The target is a DUF3293 domain-containing protein from Niveibacterium, or possibly one domain of it: MISVADSTLPASLIEAYRSARYRILAPLSLTLQIDQPEPALTKLLNAHGSAAIVTAVNPGSRLLGAEENAQRLAALRRVVAEHGVAAWPARGESPLGEWPDEESLFLPGASHAFARTLAESFGQNAFVAIAHDLTPRLILLR

The starting design is a 77-residue minibinder: SFVEEFEFATEEEVEELEEEVAELQIELLDKLAKYKDPKKLSVEFSGKEEDFVKLSPKQQLAFRYMMMKEMIEALNQ

The two are predicted to dock like this:
Amino acid sequence: MISVADSTLPASLIEAYRSARYRILAPLSLTLQIDQPEPALTKLLNAHGSAAIVTAVNPGSRLLGAEENAQRLAALRRVVAEHGVAAWPARGESPLGEWPDEESLFLPGASHAFARTLAESFGQNAFVAIAHDLTPRLILLR
Amino acid sequence: SFVEEFEFATEEEVEELEEEVAELQIELLDKLAKYKDPKKLSVEFSGKEEDFVKLSPKQQLAFRYMMMKEMIEALNQ
């Protein structure tokens, strides 16, 4: 795990990730924030241990076109399905609208090791890990 | 389909569905907590969840309702 002090990412980018709203869209409707416990996840996490939010779009936080991002998200969905892991539609949202909404997947029951591998293989700077303490944690990959 | 038609729902119908969805969310979480098998977290849903973000807010609510109903029914088997 890379600490903020050891990261090569700009501090402003890390802050953007931390301030984002991480929405689970369906079947559940929940909004998650980094370092803010979400009690609604109690039963899910008690039963399944862990969850994660991973995206494939805009690798390295470089905006790509809609078609390329759709292809990347479809590839992520395929890899997740091949490993027997559930994926629920999710979306990263800027609180002030300073960047466009970013499609992602909420992976209930996914191990954080699997989620890290997914995020790395899709060129992401970070992913979100949620453990039994119900608190989303930003995990930096650089 | 119900999702498509719900675009024309009144504010009252939206509020009623929001209440039903909130109750279904509690029920769904209770049922999901009973299963250790991660395959039970997957949804066999007739709609295309990858199209969710293109739906209007009313249609998203209707989509969530249908998805939860189908998932709960499957888990009741």

The site on the target combines a largely nonpolar loop running from Leu25 to Ser29, a helix bearing Lys43 and His48, and a stretch from Gly84 to Ala90 that passes from loop into strand. The binder's second helix lies against target Pro27, Leu28 and Lys43, its third reaches target Trp88 and Pro89, and its fourth covers target Ala26 and Pro27.

All structures and binding effects here are computed predictions and may be mistaken. Each variant is compared with its parent, the best design up to that point.

## Variant 1

Glu5 to Asp, in the binder's first helix, leaves predicted affinity about the same. Neither acid has a steady contact with the target, and the mutation is not kept.

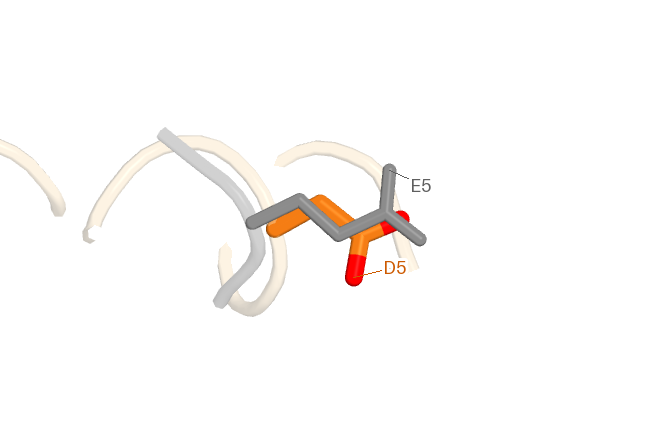
Glu5 to Asp, with no target residue near enough to draw; close-ups show old side chains in gray, new ones in orange and target residues in blue. The close-ups each come from a single predicted structure, whose polar contacts are dashed; the text follows the consensus of the predictions, so the two can differ.

## Variant 2

Leu75 to Ile, in the fourth helix, is expected to reduce affinity. Neither residue steadily touches the target, so contacts do not explain the loss.

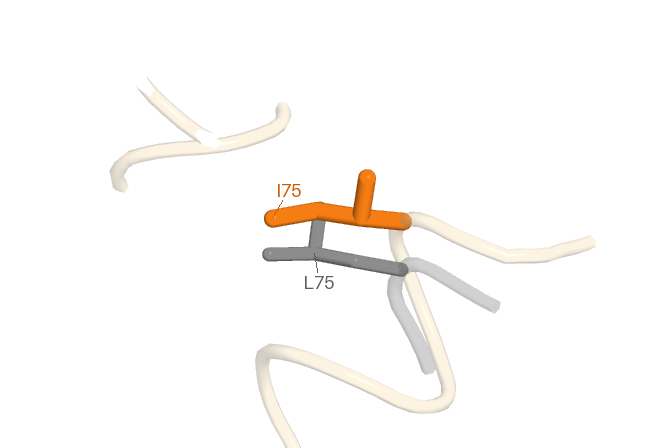
Leu75 to Ile, with no target residue in drawing range.

## Variant 3

With Ala33 to Met, in the second helix, predicted affinity falls sharply. Alanine rests against target Lys43, whereas the methionine variant cannot be placed reliably on the target, leaving the cause unclear.

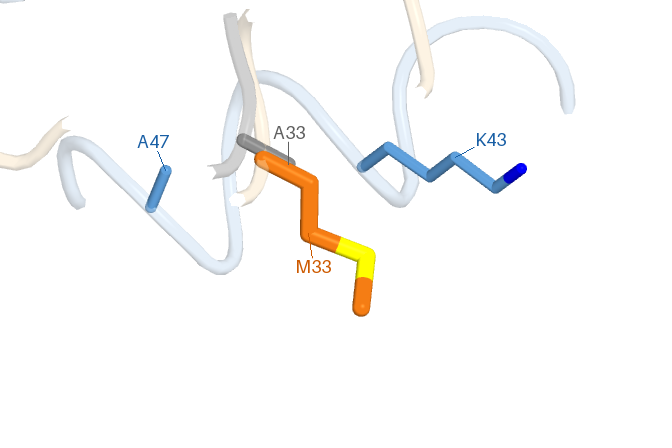
Ala33 to Met, with target Lys43 and Ala47.

## Variant 4

Leu29 to Tyr in the second helix, together with Val53 to Lys in the third, is expected to reduce affinity greatly. The parent's leucine meets target Leu28 and its valine meets target Glu103. Although lysine could in principle pair with that glutamate, no convincing complex emerges.

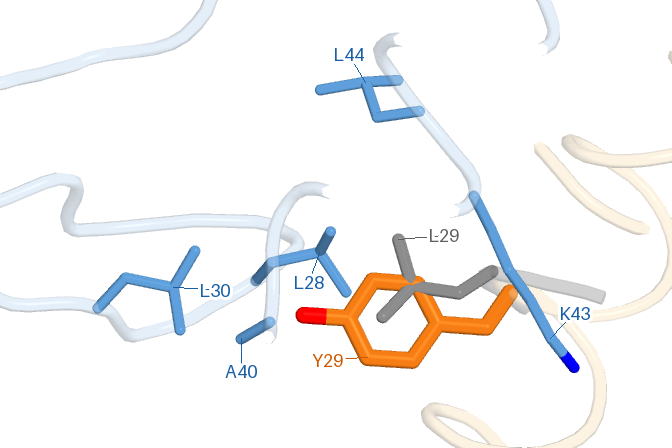
Leu29 to Tyr, with target Leu28, Leu30, Ala40, Lys43 and Leu44.

## Variant 5

For Leu29 to Tyr alone, predicted affinity also drops steeply. Again the binding arrangement is uncertain, so tyrosine is enough to do the damage. Its rigid, hydroxyl-tipped ring may fit poorly where leucine nestles against target Leu28.

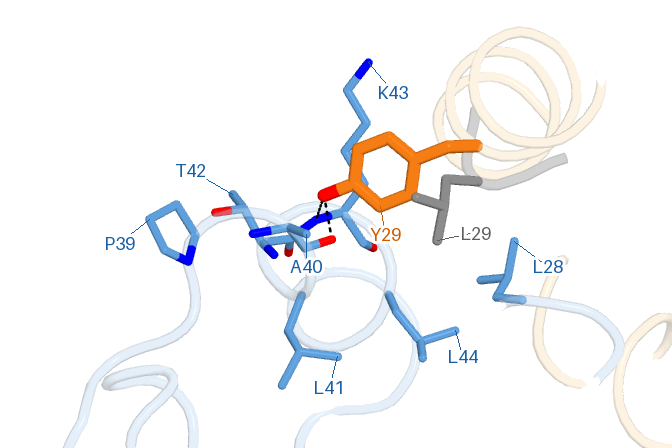
Leu29 to Tyr, with target Leu28 and the stretch from Pro39 to Leu44.

## Variant 6

Ala33 to Leu, paired with Phe63 to Lys in the fourth helix, makes little difference to predicted affinity. Leucine keeps the contact with target Lys43 and adds Asn46, while lysine gives up phenylalanine's contact with target Ala26. The effects may offset each other, but size alone seems not to explain methionine's result at position 33. The parent stays.

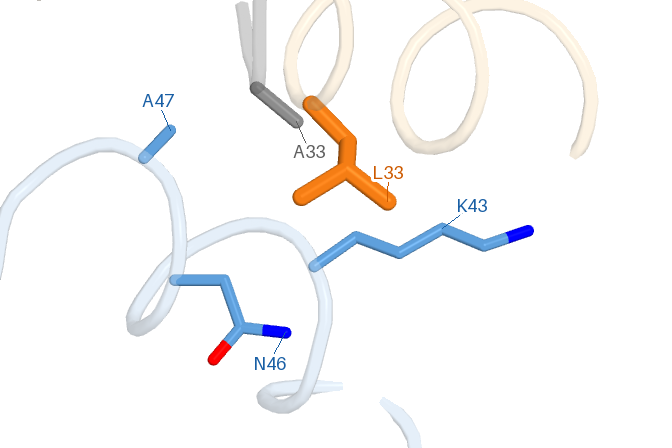
Ala33 to Leu, with target Lys43, Asn46 and Ala47.

## Variant 7

Tyr35 to His, in the loop after the second helix, is expected to enhance affinity greatly. The backbone of Tyr35 hydrogen-bonds to target His48, yet histidine has no steady target contact. Binder Leu32 and Leu41 also leave target His48, while binder Leu29 gains target Lys43 and Leu44, and binder Pro38 gains target Ala47. The benefit probably comes indirectly, from resettling against the target helix. This variant becomes the parent.

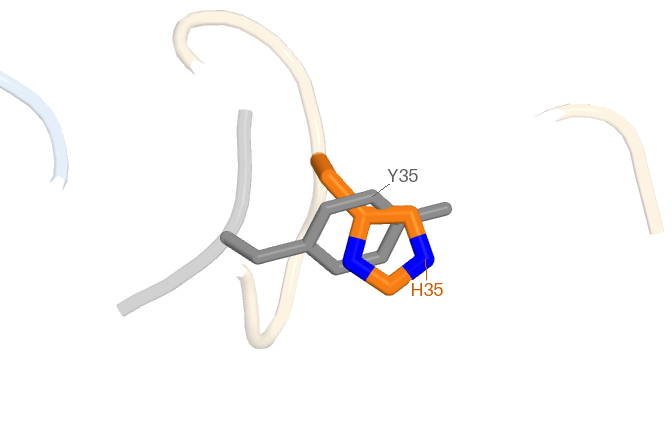
Tyr35 to His, with no target residue close enough to show.

## Variant 8

Glu49 to Asn and Glu50 to Ser, both in the third helix, bring a large fall in predicted affinity. Both glutamates graze target Arg77, and the variant has no dependable placement. Losing negative charge near the arginine or weakening the helix could contribute, but the mutations cannot be separated.

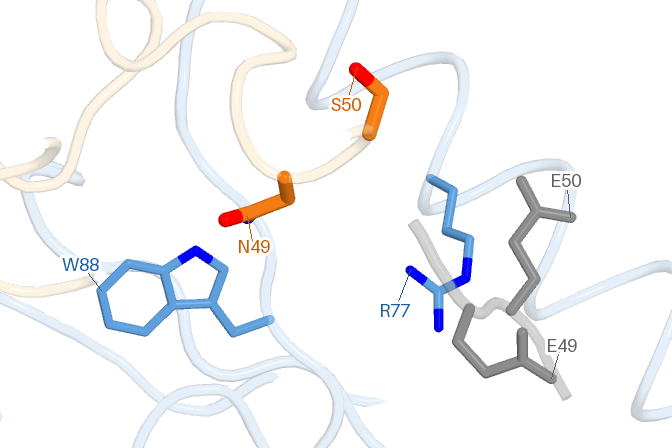
Glu49 to Asn and Glu50 to Ser, laid onto the parent's pose, with target Arg77 and Trp88.

## Variant 9

Predicted affinity rises with Lys34 to Asn, in the second helix, and Val53 to Phe. Position 34 has no steady target contact either way. Valine reaches only target Glu103, whereas phenylalanine also meets target Leu25, Leu73, Pro89 and Ala90. Filling this mostly hydrophobic patch is the likelier explanation, though neither mutation is tested alone. Both are carried forward.

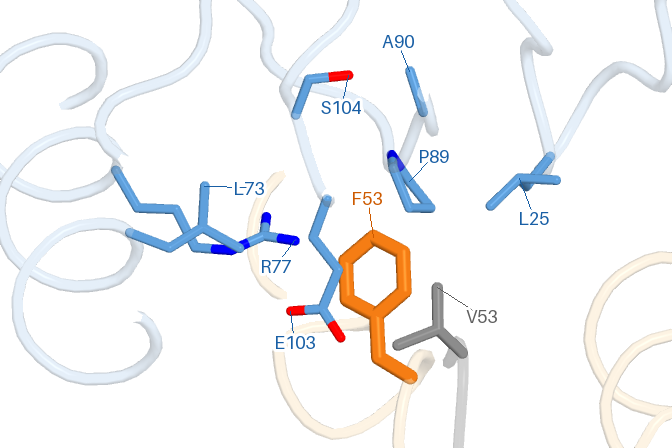
Val53 to Phe, with target residues including Leu25, Leu73, Pro89, Ala90 and Glu103.

## Variant 10

Phe52 to Tyr, in the third helix, is expected to reduce affinity sharply. Phenylalanine lies against target Leu25, Ala26 and Pro89, but tyrosine retains only Leu25. The binder shifts, undoing the contacts that its Leu29 and Pro38 gained on the target helix. The added hydroxyl may be hard to accommodate in such nonpolar surroundings.

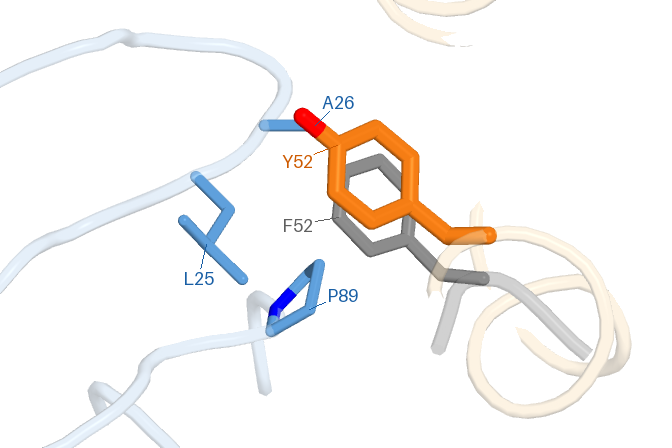
Phe52 to Tyr, with target Leu25, Ala26 and Pro89.

## Variant 11

When Glu50 to Phe accompanies Phe52 to Tyr, predicted affinity falls. Position 50 loses its light touch on target Arg77. Tyrosine now keeps all of Phe52's partners, yet the binder again shifts and loses the same contacts on the target helix. This suggests that the hydroxyl's cost lies in displacing the binder.

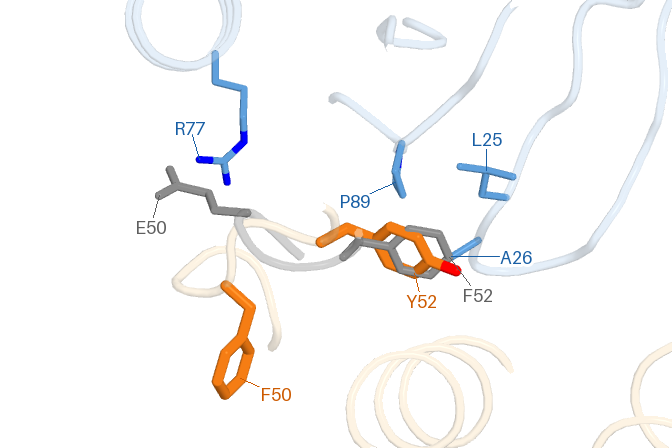
Phe52 to Tyr and Glu50 to Phe, with target Leu25, Ala26, Arg77 and Pro89.

## Variant 12

Val43 to Asn, in the third helix, lowers predicted affinity greatly. Valine sits against target Gly84, Val85 and Ala86. Asparagine hydrogen-bonds to the backbone of Gly84 and Ala86 but loses Val85, and binder Leu29 parts from target Leu44. The new bonds may not repay the cost of stripping water from an amide.

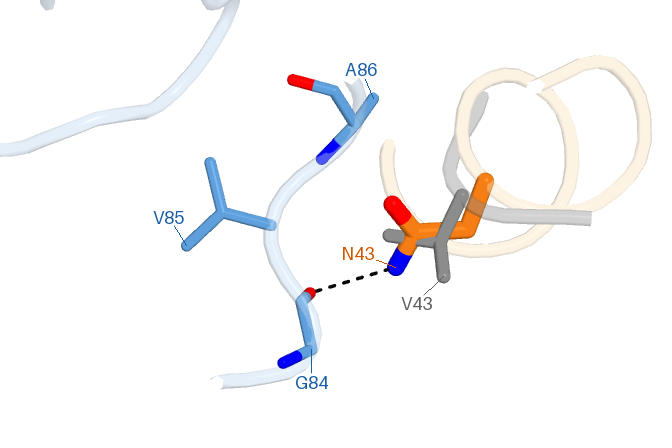
Val43 to Asn, with target Gly84, Val85 and Ala86.

## Variant 13

Val43 to Ala with Glu49 to Met is expected to enhance affinity. Alanine keeps target Val85 and Ala86 while releasing Gly84. Where glutamate lay against target Pro89, methionine also reaches Ala26, Pro27 and Trp88, a nonpolar surface suited to its flexible, uncharged chain. Binder Ser42 and Arg64 gain hydrogen bonds to target Trp88 and Pro27, respectively. Either mutation may contribute, and both pass into the new parent.

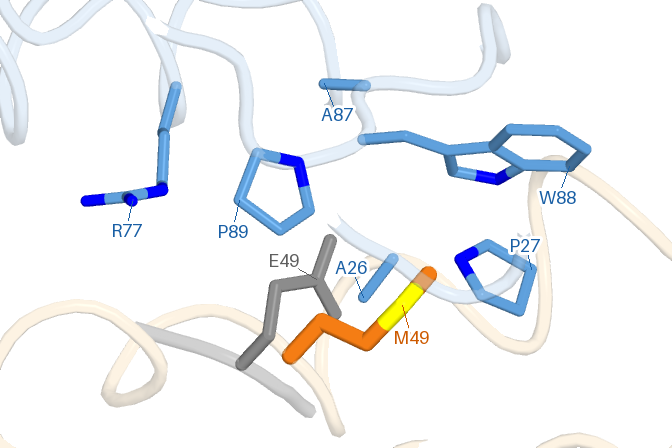
Glu49 to Met, with target residues including Ala26, Pro27, Trp88 and Pro89.

## Variant 14

Ala33 to Glu leaves predicted affinity essentially unchanged. Glutamate maintains the contact with target Lys43 and hydrogen-bonds to target Asn46, perhaps merely replacing bonds to water. Alanine is retained.

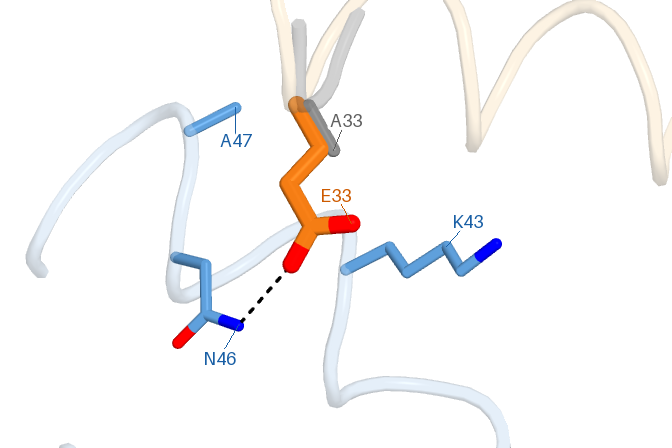
Ala33 to Glu, with target Lys43, Asn46 and Ala47.

## Variant 15

A steep fall in predicted affinity follows Leu28 to Ala and Leu29 to Tyr, both in the binder's second helix. Alanine loses leucine's contact with target Pro27 and only brushes target Leu28. Tyrosine keeps target Leu28 and Leu44 but loses Lys43. The result fits the earlier tyrosine variants, so alanine's share is unknown.

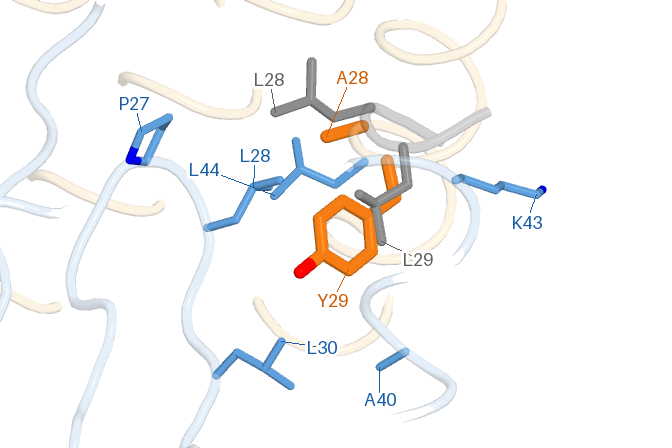
Binder Leu28 to Ala and Leu29 to Tyr, with target residues including Pro27, Leu28, Lys43 and Leu44.

## Variant 16

Gln25 to Glu, in the second helix, is expected to have little effect on affinity. The similarly shaped side chains both touch target Leu28 and hydrogen-bond to the backbone of target Ser29. Glutamine stays.

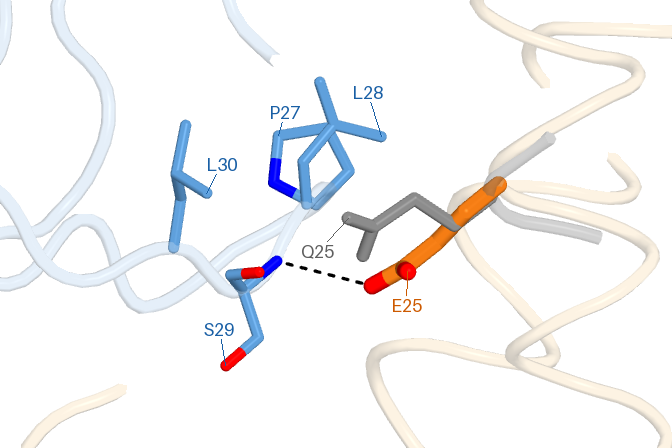
Gln25 to Glu, with target Pro27, Leu28, Ser29 and Leu30.

## Variant 17

Gln25 to Asn, with Lys39 to Asn in the third helix, is expected to reduce affinity. The shorter Asn25 still touches target Leu28 but loses the bond to Ser29. Asn39 keeps lysine's contact with target His48 and adds a bond to its backbone, while binder Ser42 loses its bond to target Trp88. Reach at position 25 may matter, though either mutation could be responsible.

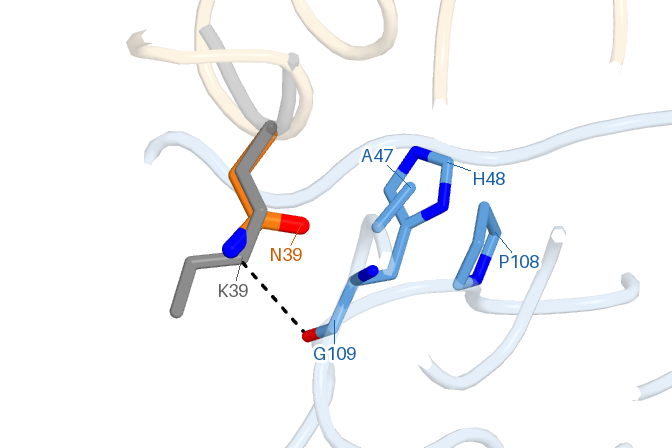
Lys39 to Asn, with target Ala47, His48, Pro108 and Gly109.

## Variant 18

Predicted affinity falls with Ala43 to Ile and Phe63 to Trp. Isoleucine adds target Gly84 to alanine's partners, and tryptophan settles against target Ala26, which phenylalanine only skims. Elsewhere, binder Leu29 loses target Leu44 and binder Glu50 loses target Arg77. Added bulk at either position may disturb the wider fit.

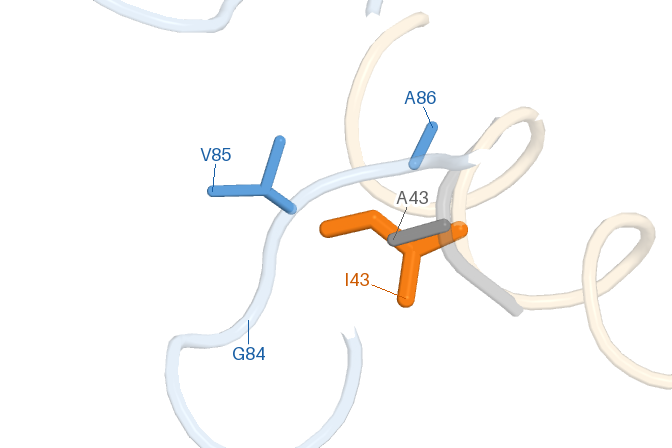
Ala43 to Ile, with target Gly84, Val85 and Ala86.

## The final design

Variant 13 is the best overall, carrying Lys34 to Asn, Tyr35 to His, Val43 to Ala, Glu49 to Met and Val53 to Phe. Its interface is modelled with confidence, and its predicted affinity is far above that of the start.

Its sequence is: SFVEEFEFATEEEVEELEEEVAELQIELLDKLANHKDPKKLSAEFSGKMEDFFKLSPKQQLAFRYMMMKEMIEALNQ

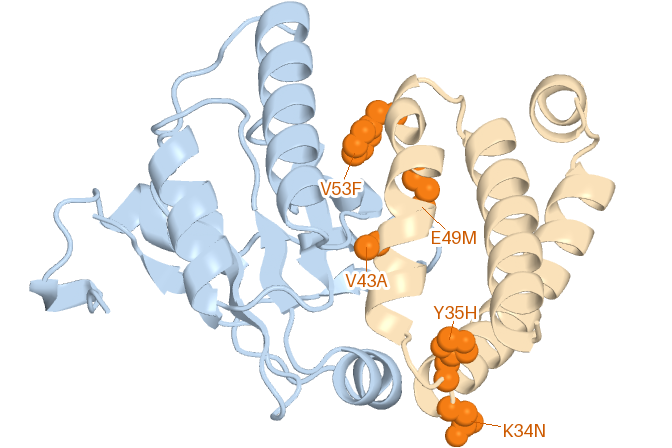
The final complex, with the target in pale blue, the binder in pale orange and side chains that differ from the start as orange spheres.

## What the target wants

The predictions favor a hydrophobic face on the binder's third helix, with Met49, Phe52 and Phe53 covering the target surface around Leu25, Ala26, Trp88 and Pro89. Position 43 appears to suit a small nonpolar side chain against target Val85 and Ala86.

On the second helix, they favor Leu29 against target Leu28, Lys43 and Leu44, with histidine rather than tyrosine at loop position 35. Glutamine or glutamate at position 25 reaches the backbone of target Ser29. Binder Leu28, Met68 and Met71 around target Pro27, the salt bridge from binder Asp30 to target Lys43, and hydrogen bonds from binder Ser42, Ser46 and Arg64 support the modelled interface, though none is tested alone.

The predictions argue against tyrosine at 29 or 52, asparagine at 43, methionine at 33, isoleucine at 75, and replacing both glutamates at 49 and 50 with short polar residues. Added hydrogen bonds do not by themselves raise predicted affinity here; the favored designs extend nonpolar packing while staying seated on the target helix.